# Shaping a nanobody to a DUF551 protein

The site on this DUF551 domain-containing protein from Enterobacterales mixes nonpolar side chains with polar backbone across strands and loops. A nanobody must cover the former without leaving buried polar groups unpaired.

Target: MNWIKCSERMPKHGQRVIIASVSGVTYGYYDDGRHLKKQVGKWYSGNRLLGEEATHWMPLPQPPEE

Starting nanobody: QVQLVETGGGLVQAGGSLRLSCAASGNISNILVMGWFRQAPGKQRELVAAINEDGSAPYADSVKGRFTISRDNTKGSVYLQMNSLKPEDTAVYYCAALRQLSVDGFAQYWGRGTQVTVSS

The predicted pose of the binder on its target:
Amino acid sequence: MNWIKCSERMPKHGQRVIIASVSGVTYGYYDDGRHLKKQVGKWYSGNRLLGEEATHWMPLPQPPEE
Amino acid sequence: QVQLVETGGGLVQAGGSLRLSCAASGNISNILVMGWFRQAPGKQRELVAAINEDGSAPYADSVKGRFTISRDNTKGSVYLQMNSLKPEDTAVYYCAALRQLSVDGFAQYWGRGTQVTVSS
Repeated sequence: MNWIKCSERMPKHGQRVIIASVSGVTYGYYDDGRHLKKQVGKWYSGNRLLGEEATHWMPLPQPPEE
Repeated sequence: QVQLVETGGGLVQAGGSLRLSCAASGNISNILVMGWFRQAPGKQRELVAAINEDGSAPYADSVKGRFTISRDNTKGSVYLQMNSLKPEDTAVYYCAALRQLSVDGFAQYWGRGTQVTVSS
């Protein structure tokens, strides 16, 4: 699976992904802010707010369920 | 645990080339991503390039076409070929790795950095 630019496509809300940002390469997810009045999205690394925008992401490499 | 050691930094004239190397040691299994970051004095650290196990690699826009990241999964090594260097590339370059420890467990590792200085 290739790296995806956030400018081209964002992951689904809560999808577990690898994130590239100014803070490094880490594991996390995107919260699209669906519960907020303005619906402002935020990135999380584990359970902590990342504090900056990600530039790229890719899905975790996982085997398919059968 | 993983230790990362960068080599290959130094002083070079504008237009020149350098090749950075980063060797991982310790338990190098399941390193999903390796990459290079840089920090110039007074600036925020930025991603230069990252590379996953299958060779897919994002680059910063400022280095596209000039820098090439590559990886030897067997050795746990990552490399950065830097061509057409500019004074703006002057920075400490850091190697980073993301290792998967379990389905949901990940660890991030950083090297100590290597200085790259590009003179006019």

All structures here are models, and every binding effect is a prediction drawn from them. Numbering is sequential along each chain, not an antibody scheme. Replacements are made in the working design, the best binder so far, which initially has no reliable pose.

## S56F + F106Y + Q108S

Q: How would binding shift with S56F + F106Y + Q108S?

A: It is predicted to weaken. Neither design docks convincingly, so contacts cannot explain why.

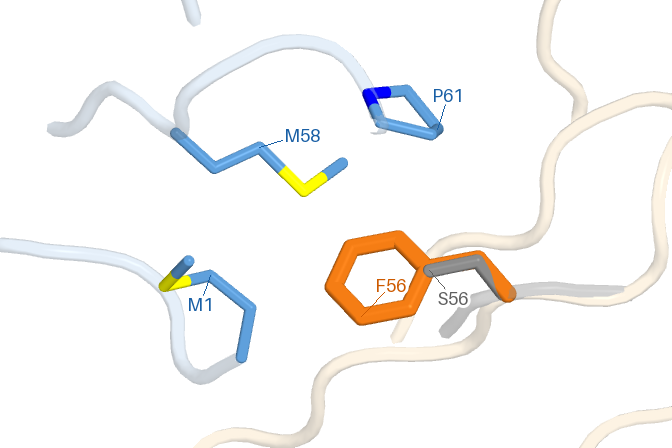
S56F near target Met1, Met58 and Pro61, with the earlier binder overlaid on the new pose (old side chain gray, new orange, target blue). Dashes in these pictures mark polar contacts in a single prediction; the text counts only contacts that most of the models share.

## S56N + P58A

Q: Does S56N + P58A bind more poorly, as my colleague expects?

A: No, predicted binding strengthens, and a credible pose appears. In CDR2, Asn56 hydrogen-bonds to target Asn2 and, through backbone and side chain, to Trp3. Ala58 rests against target Trp3 and His56. Neither earns sole credit, and both enter the working design.

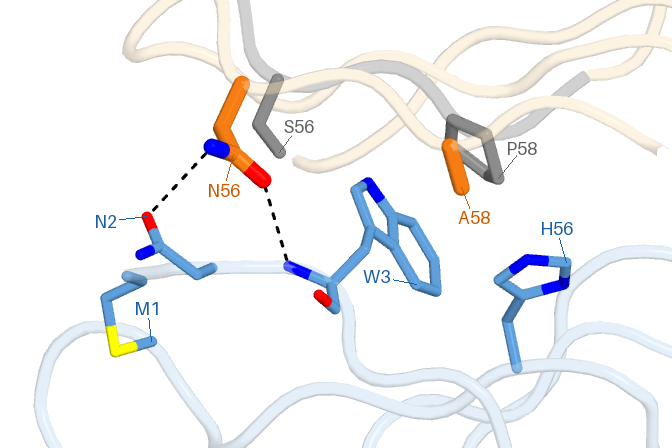
S56N + P58A beside target Asn2, Trp3 and His56.

## L98T + D104H

Q: Assess whether L98T + D104H damages binding.

A: It does; modelled binding suffers greatly, and the pose becomes uncertain. In CDR3, Leu98 covered target Ile18, Val25 and Thr26, while Asp104 hydrogen-bonded to target Tyr27. Smaller, polar threonine may suit that greasy patch poorly.

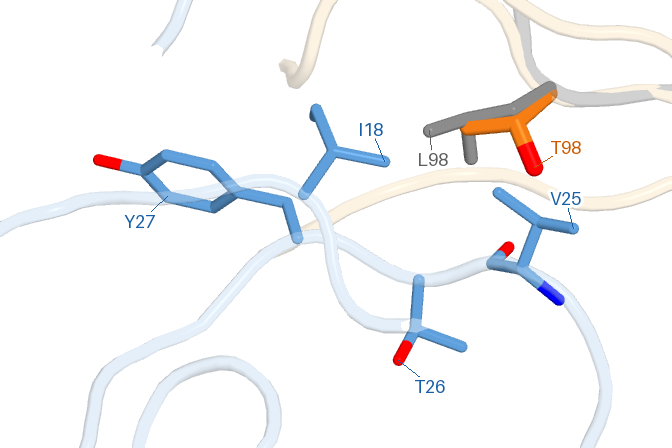
L98T, overlaid on the earlier pose, near target Ile18, Val25 and Thr26.

## I51K

Q: What would I51K do to binding?

A: Probably little. Either side chain only grazes target Trp3. Binder Leu32 and Asp54 gain contacts while Asn56 loses a backbone hydrogen bond. Ile51 stays.

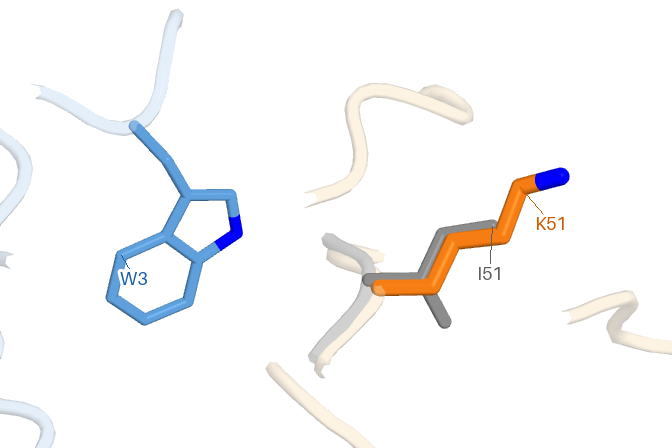
I51K beside target Trp3.

## N56P + A57T

Q: My colleague expects N56P + A57T to bind more poorly. Do you?

A: No, predicted binding is comparable. Pro56 gives up the hydrogen bonds to target Asn2 and Trp3 and leans on Met1; position 57 still only brushes Trp3. New contacts from binder Leu32 and Asn52 may compensate. Neither replacement is kept.

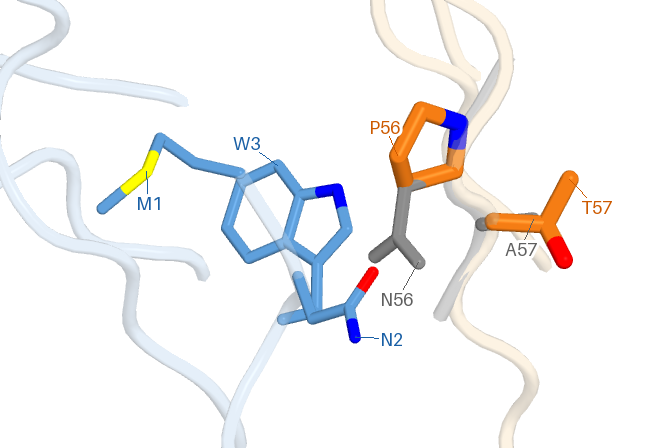
N56P + A57T near target Met1, Asn2 and Trp3.

## N52L

Q: Assess whether N52L harms binding.

A: It does, in the model. Leucine still touches target Met58 but cannot make asparagine's hydrogen bond to the target's Met1 backbone. Binder Asn56 and Ala58 each lose a contact too, suggesting that Asn52 helps position CDR2.

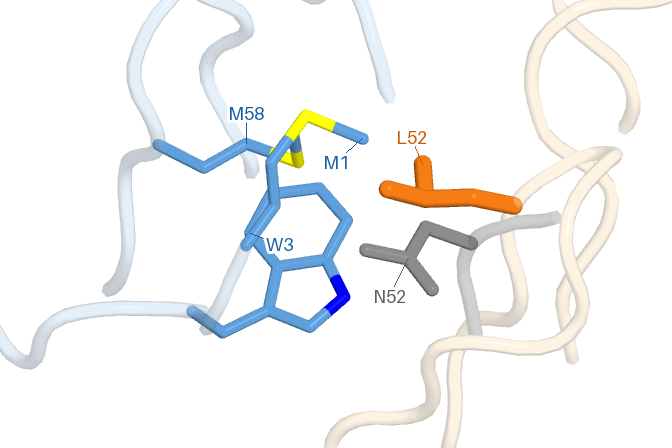
N52L with target Met1, Trp3 and Met58.

## Q108L

Q: How would binding respond to Q108L?

A: It would likely weaken, with no dependable pose. CDR3's Gln108 lay against target Gly24 and hydrogen-bonded to the backbone of Ser23 and Val25. Leucine lacks the amide, probably leaving those groups unpaired.

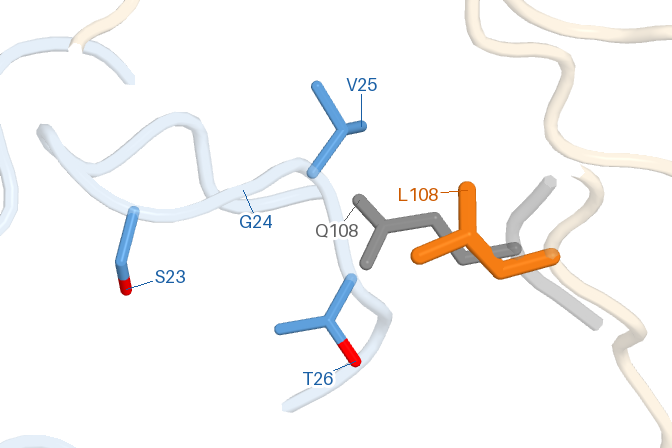
Q108L beside target Ser23, Gly24 and Val25.

## D54T + N56S + A58P

Q: Is my colleague right to expect poorer binding from D54T + N56S + A58P?

A: Yes, the prediction agrees. Ser56 keeps the bonds to target Trp3 but loses the one to Asn2. Pro58 touches what alanine did, and position 54 still skims target Met1. Binder Leu47 and Gln108 also lose packing, so the cause is unresolved.

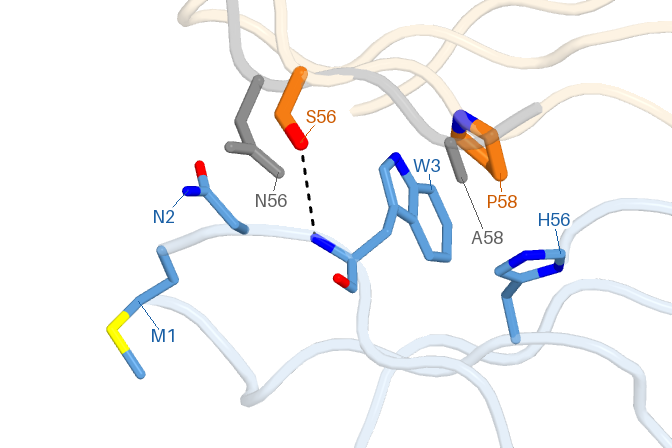
N56S + A58P near target Asn2, Trp3 and His56.

## A58V

Q: Assess whether A58V impairs binding.

A: It does; predicted binding drops and docking becomes unreliable. Alanine fitted against target Trp3 and His56, where valine's branched side chain may crowd the rings.

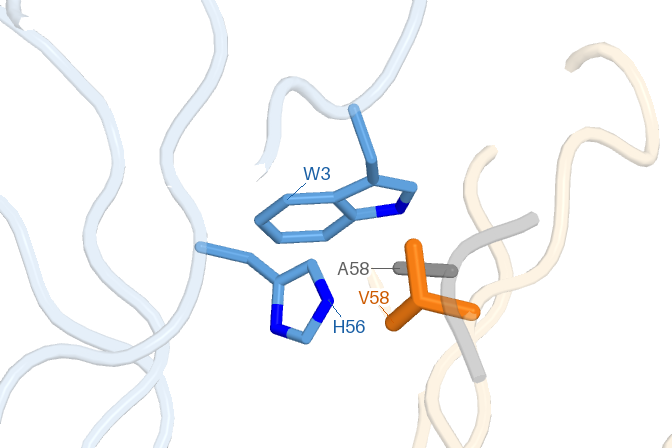
A58V beside target Trp3 and His56.

## D54F + F106A

Q: How would binding change with D54F + F106A?

A: It would likely weaken, and no trustworthy pose remains. Asp54 hardly touched target Met1, whereas CDR3's Phe106 lay against target Tyr27 and Leu60. Losing that ring is the likelier cause, though this mutant cannot separate the two.

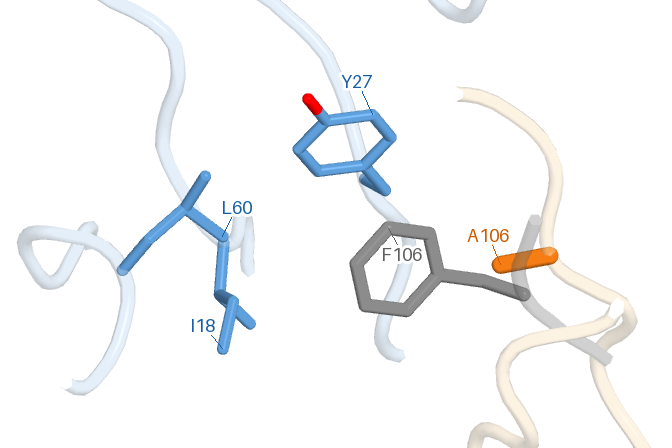
F106A near target Ile18, Tyr27 and Leu60.

## Q100R

Q: My colleague predicts poorer binding for Q100R. Do you agree?

A: No, computed binding is stronger. CDR3's Gln100 had no persistent partner. Arginine reaches target Leu60 and Pro63 and hydrogen-bonds to the Pro61 backbone, apparently using both its long stem and its polar tip. Binder Leu32 and Val33 also settle onto target Ile18. Arg100 joins the working design.

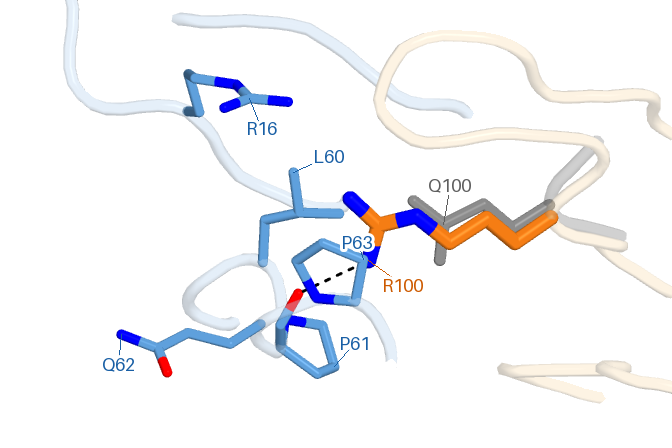
Q100R with target Leu60, Pro61 and Pro63.

## A97R + F106L + Q108N

Q: Assess whether A97R + F106L + Q108N damages binding.

A: It does, severely in the model, leaving the pose in doubt. Ala97 only grazed target Val25, but arginine is much bulkier. Leu106 removes the ring from target Tyr27 and Leu60, and Asn108 may be too short for glutamine's bonds to the target backbone. Any could contribute.

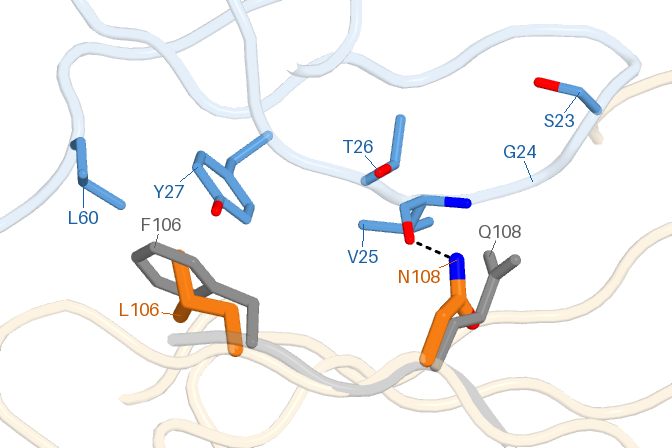
Q108N + F106L near target Ser23, Val25, Tyr27 and Leu60.

## N56K + A58Y

Q: What would N56K + A58Y do to binding?

A: It would probably weaken sharply, with no convincing pose. Lysine removes the amide that engaged target Asn2 and Trp3, while tyrosine may overfill alanine's place by target Trp3 and His56.

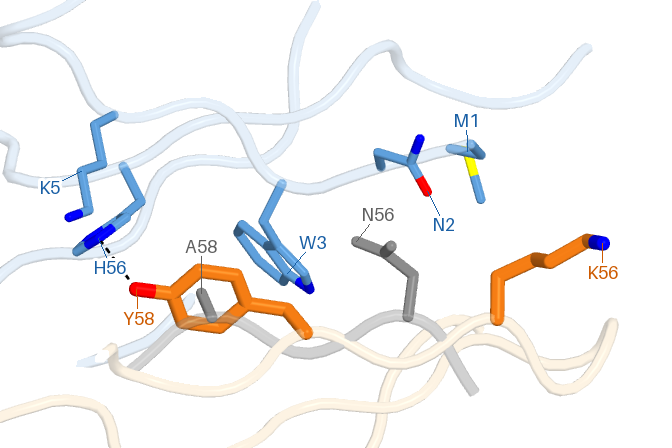
A58Y + N56K near target Asn2, Trp3 and His56.

## A97G + V103T + F106G

Q: Does A97G + V103T + F106G bind more poorly, as my colleague suspects?

A: Yes, predicted binding is far poorer. Gly106 scarcely reaches target Tyr27 and loses Leu60, Thr103 gives up valine's packing on target Pro63, and position 97 remains marginal. New packing by binder Leu32 and Leu98 apparently cannot compensate, and two glycines may also loosen CDR3.

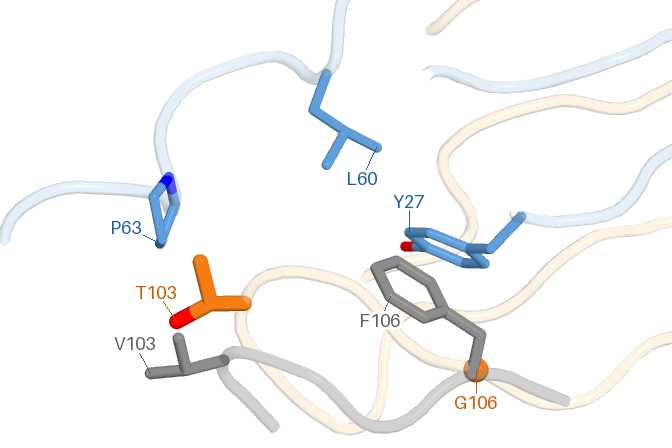
V103T + F106G with target Tyr27, Leu60 and Pro63.

## A57V + Y59K + V103R

Q: Assess whether A57V + Y59K + V103R harms binding.

A: It doesn't; predicted binding improves. Contacts hardly explain it: positions 57 and 59 still brush target Trp3 and His56, and Arg103 meets target Pro63 as valine did. Attraction to the target's terminal Glu65 and Glu66 is possible but unproven. All three enter the working design.

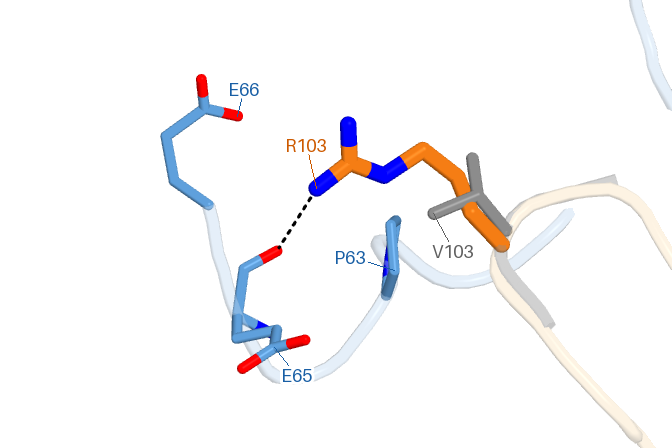
V103R near target Pro63, Glu65 and Glu66.

## N30M + D54Y + D104M

Q: How would binding shift with N30M + D54Y + D104M?

A: It would probably hold steady. Met104 forfeits the salt bridge that Asp104 now makes with target Arg16. CDR1's previously unengaged position 30 gains packing on target Pro64, and Tyr54 trades a hydrogen bond to the target's Met1 backbone for packing on that residue. These may cancel, and none is kept.

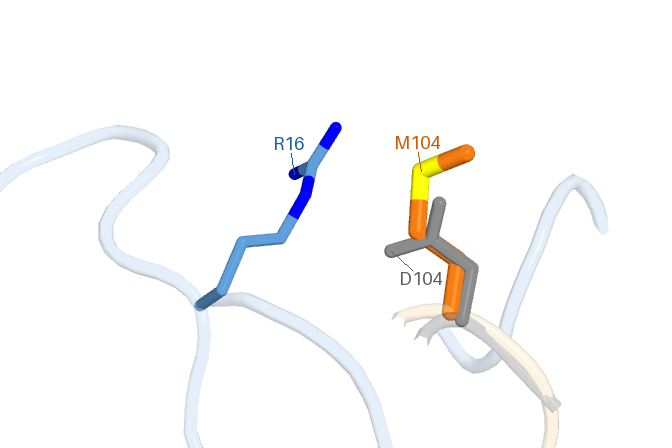
D104M near target Arg16.

## D54Y

Q: My colleague expects D54Y alone to bind more poorly. Is that so?

A: No, modelled binding is comparable. Packing on target Met1 seems to substitute for the hydrogen bond. This tolerance for a ring points further toward F106A as the cost in D54F + F106A. Asp54 stays.

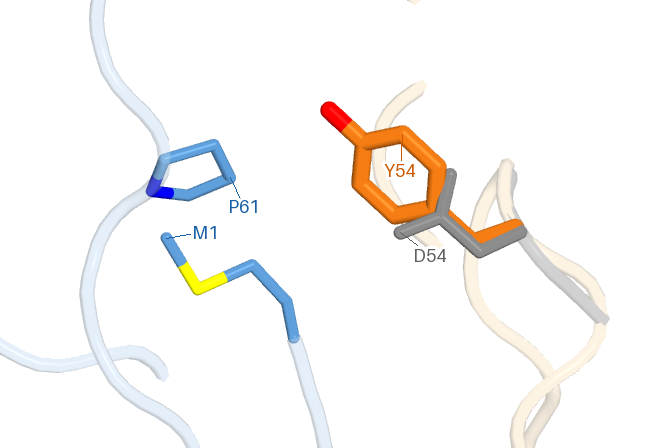
D54Y beside target Met1 and Pro61.

## The resulting design

The best design carries S56N + A57V + P58A + Y59K + Q100R + V103R. It is predicted to bind far better than the start, with moderate confidence in its interface.

Final nanobody: QVQLVETGGGLVQAGGSLRLSCAASGNISNILVMGWFRQAPGKQRELVAAINEDGNVAKADSVKGRFTISRDNTKGSVYLQMNSLKPEDTAVYYCAALRRLSRDGFAQYWGRGTQVTVSS

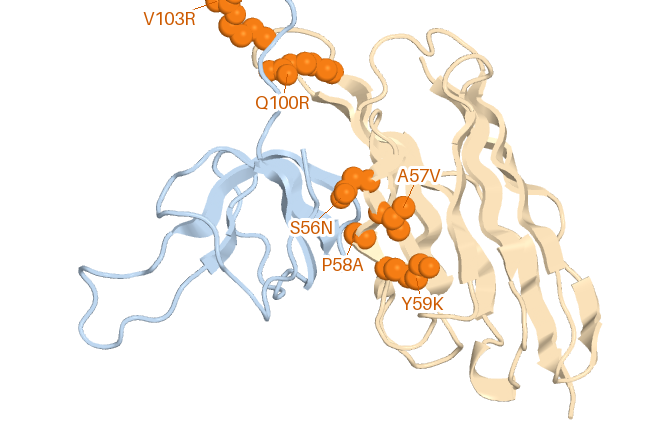
The final complex, target pale blue and binder pale orange, with side chains that differ from the start as orange spheres.

## What this target wants

In CDR2, the predictions favor small Ala58 against target Trp3 and His56, and Asn52 bonding to the target's Met1 backbone. Asn56 suits target Asn2 and Trp3, though a proline-containing mutant does about as well. Positions 51 and 54 tolerate the single replacements tried.

In CDR3, they favor Gln108's amide at the backbone of target Ser23 and Val25, and long Arg100 reaching target Leu60, Pro61 and Pro63. Nonpolar Leu98 over target Ile18 and Val25, and Phe106 on target Tyr27 and Leu60, also appear important, although neither is changed alone. Framework residues complete the modelled interface, including binder Phe37 and Trp110 on target Gly24 and binder Asp61 paired with target Lys5.

The models argue against enlarging Ala58, putting leucine at the hydrogen-bonding positions 52 and 108, and, less conclusively, shrinking Leu98 or Phe106.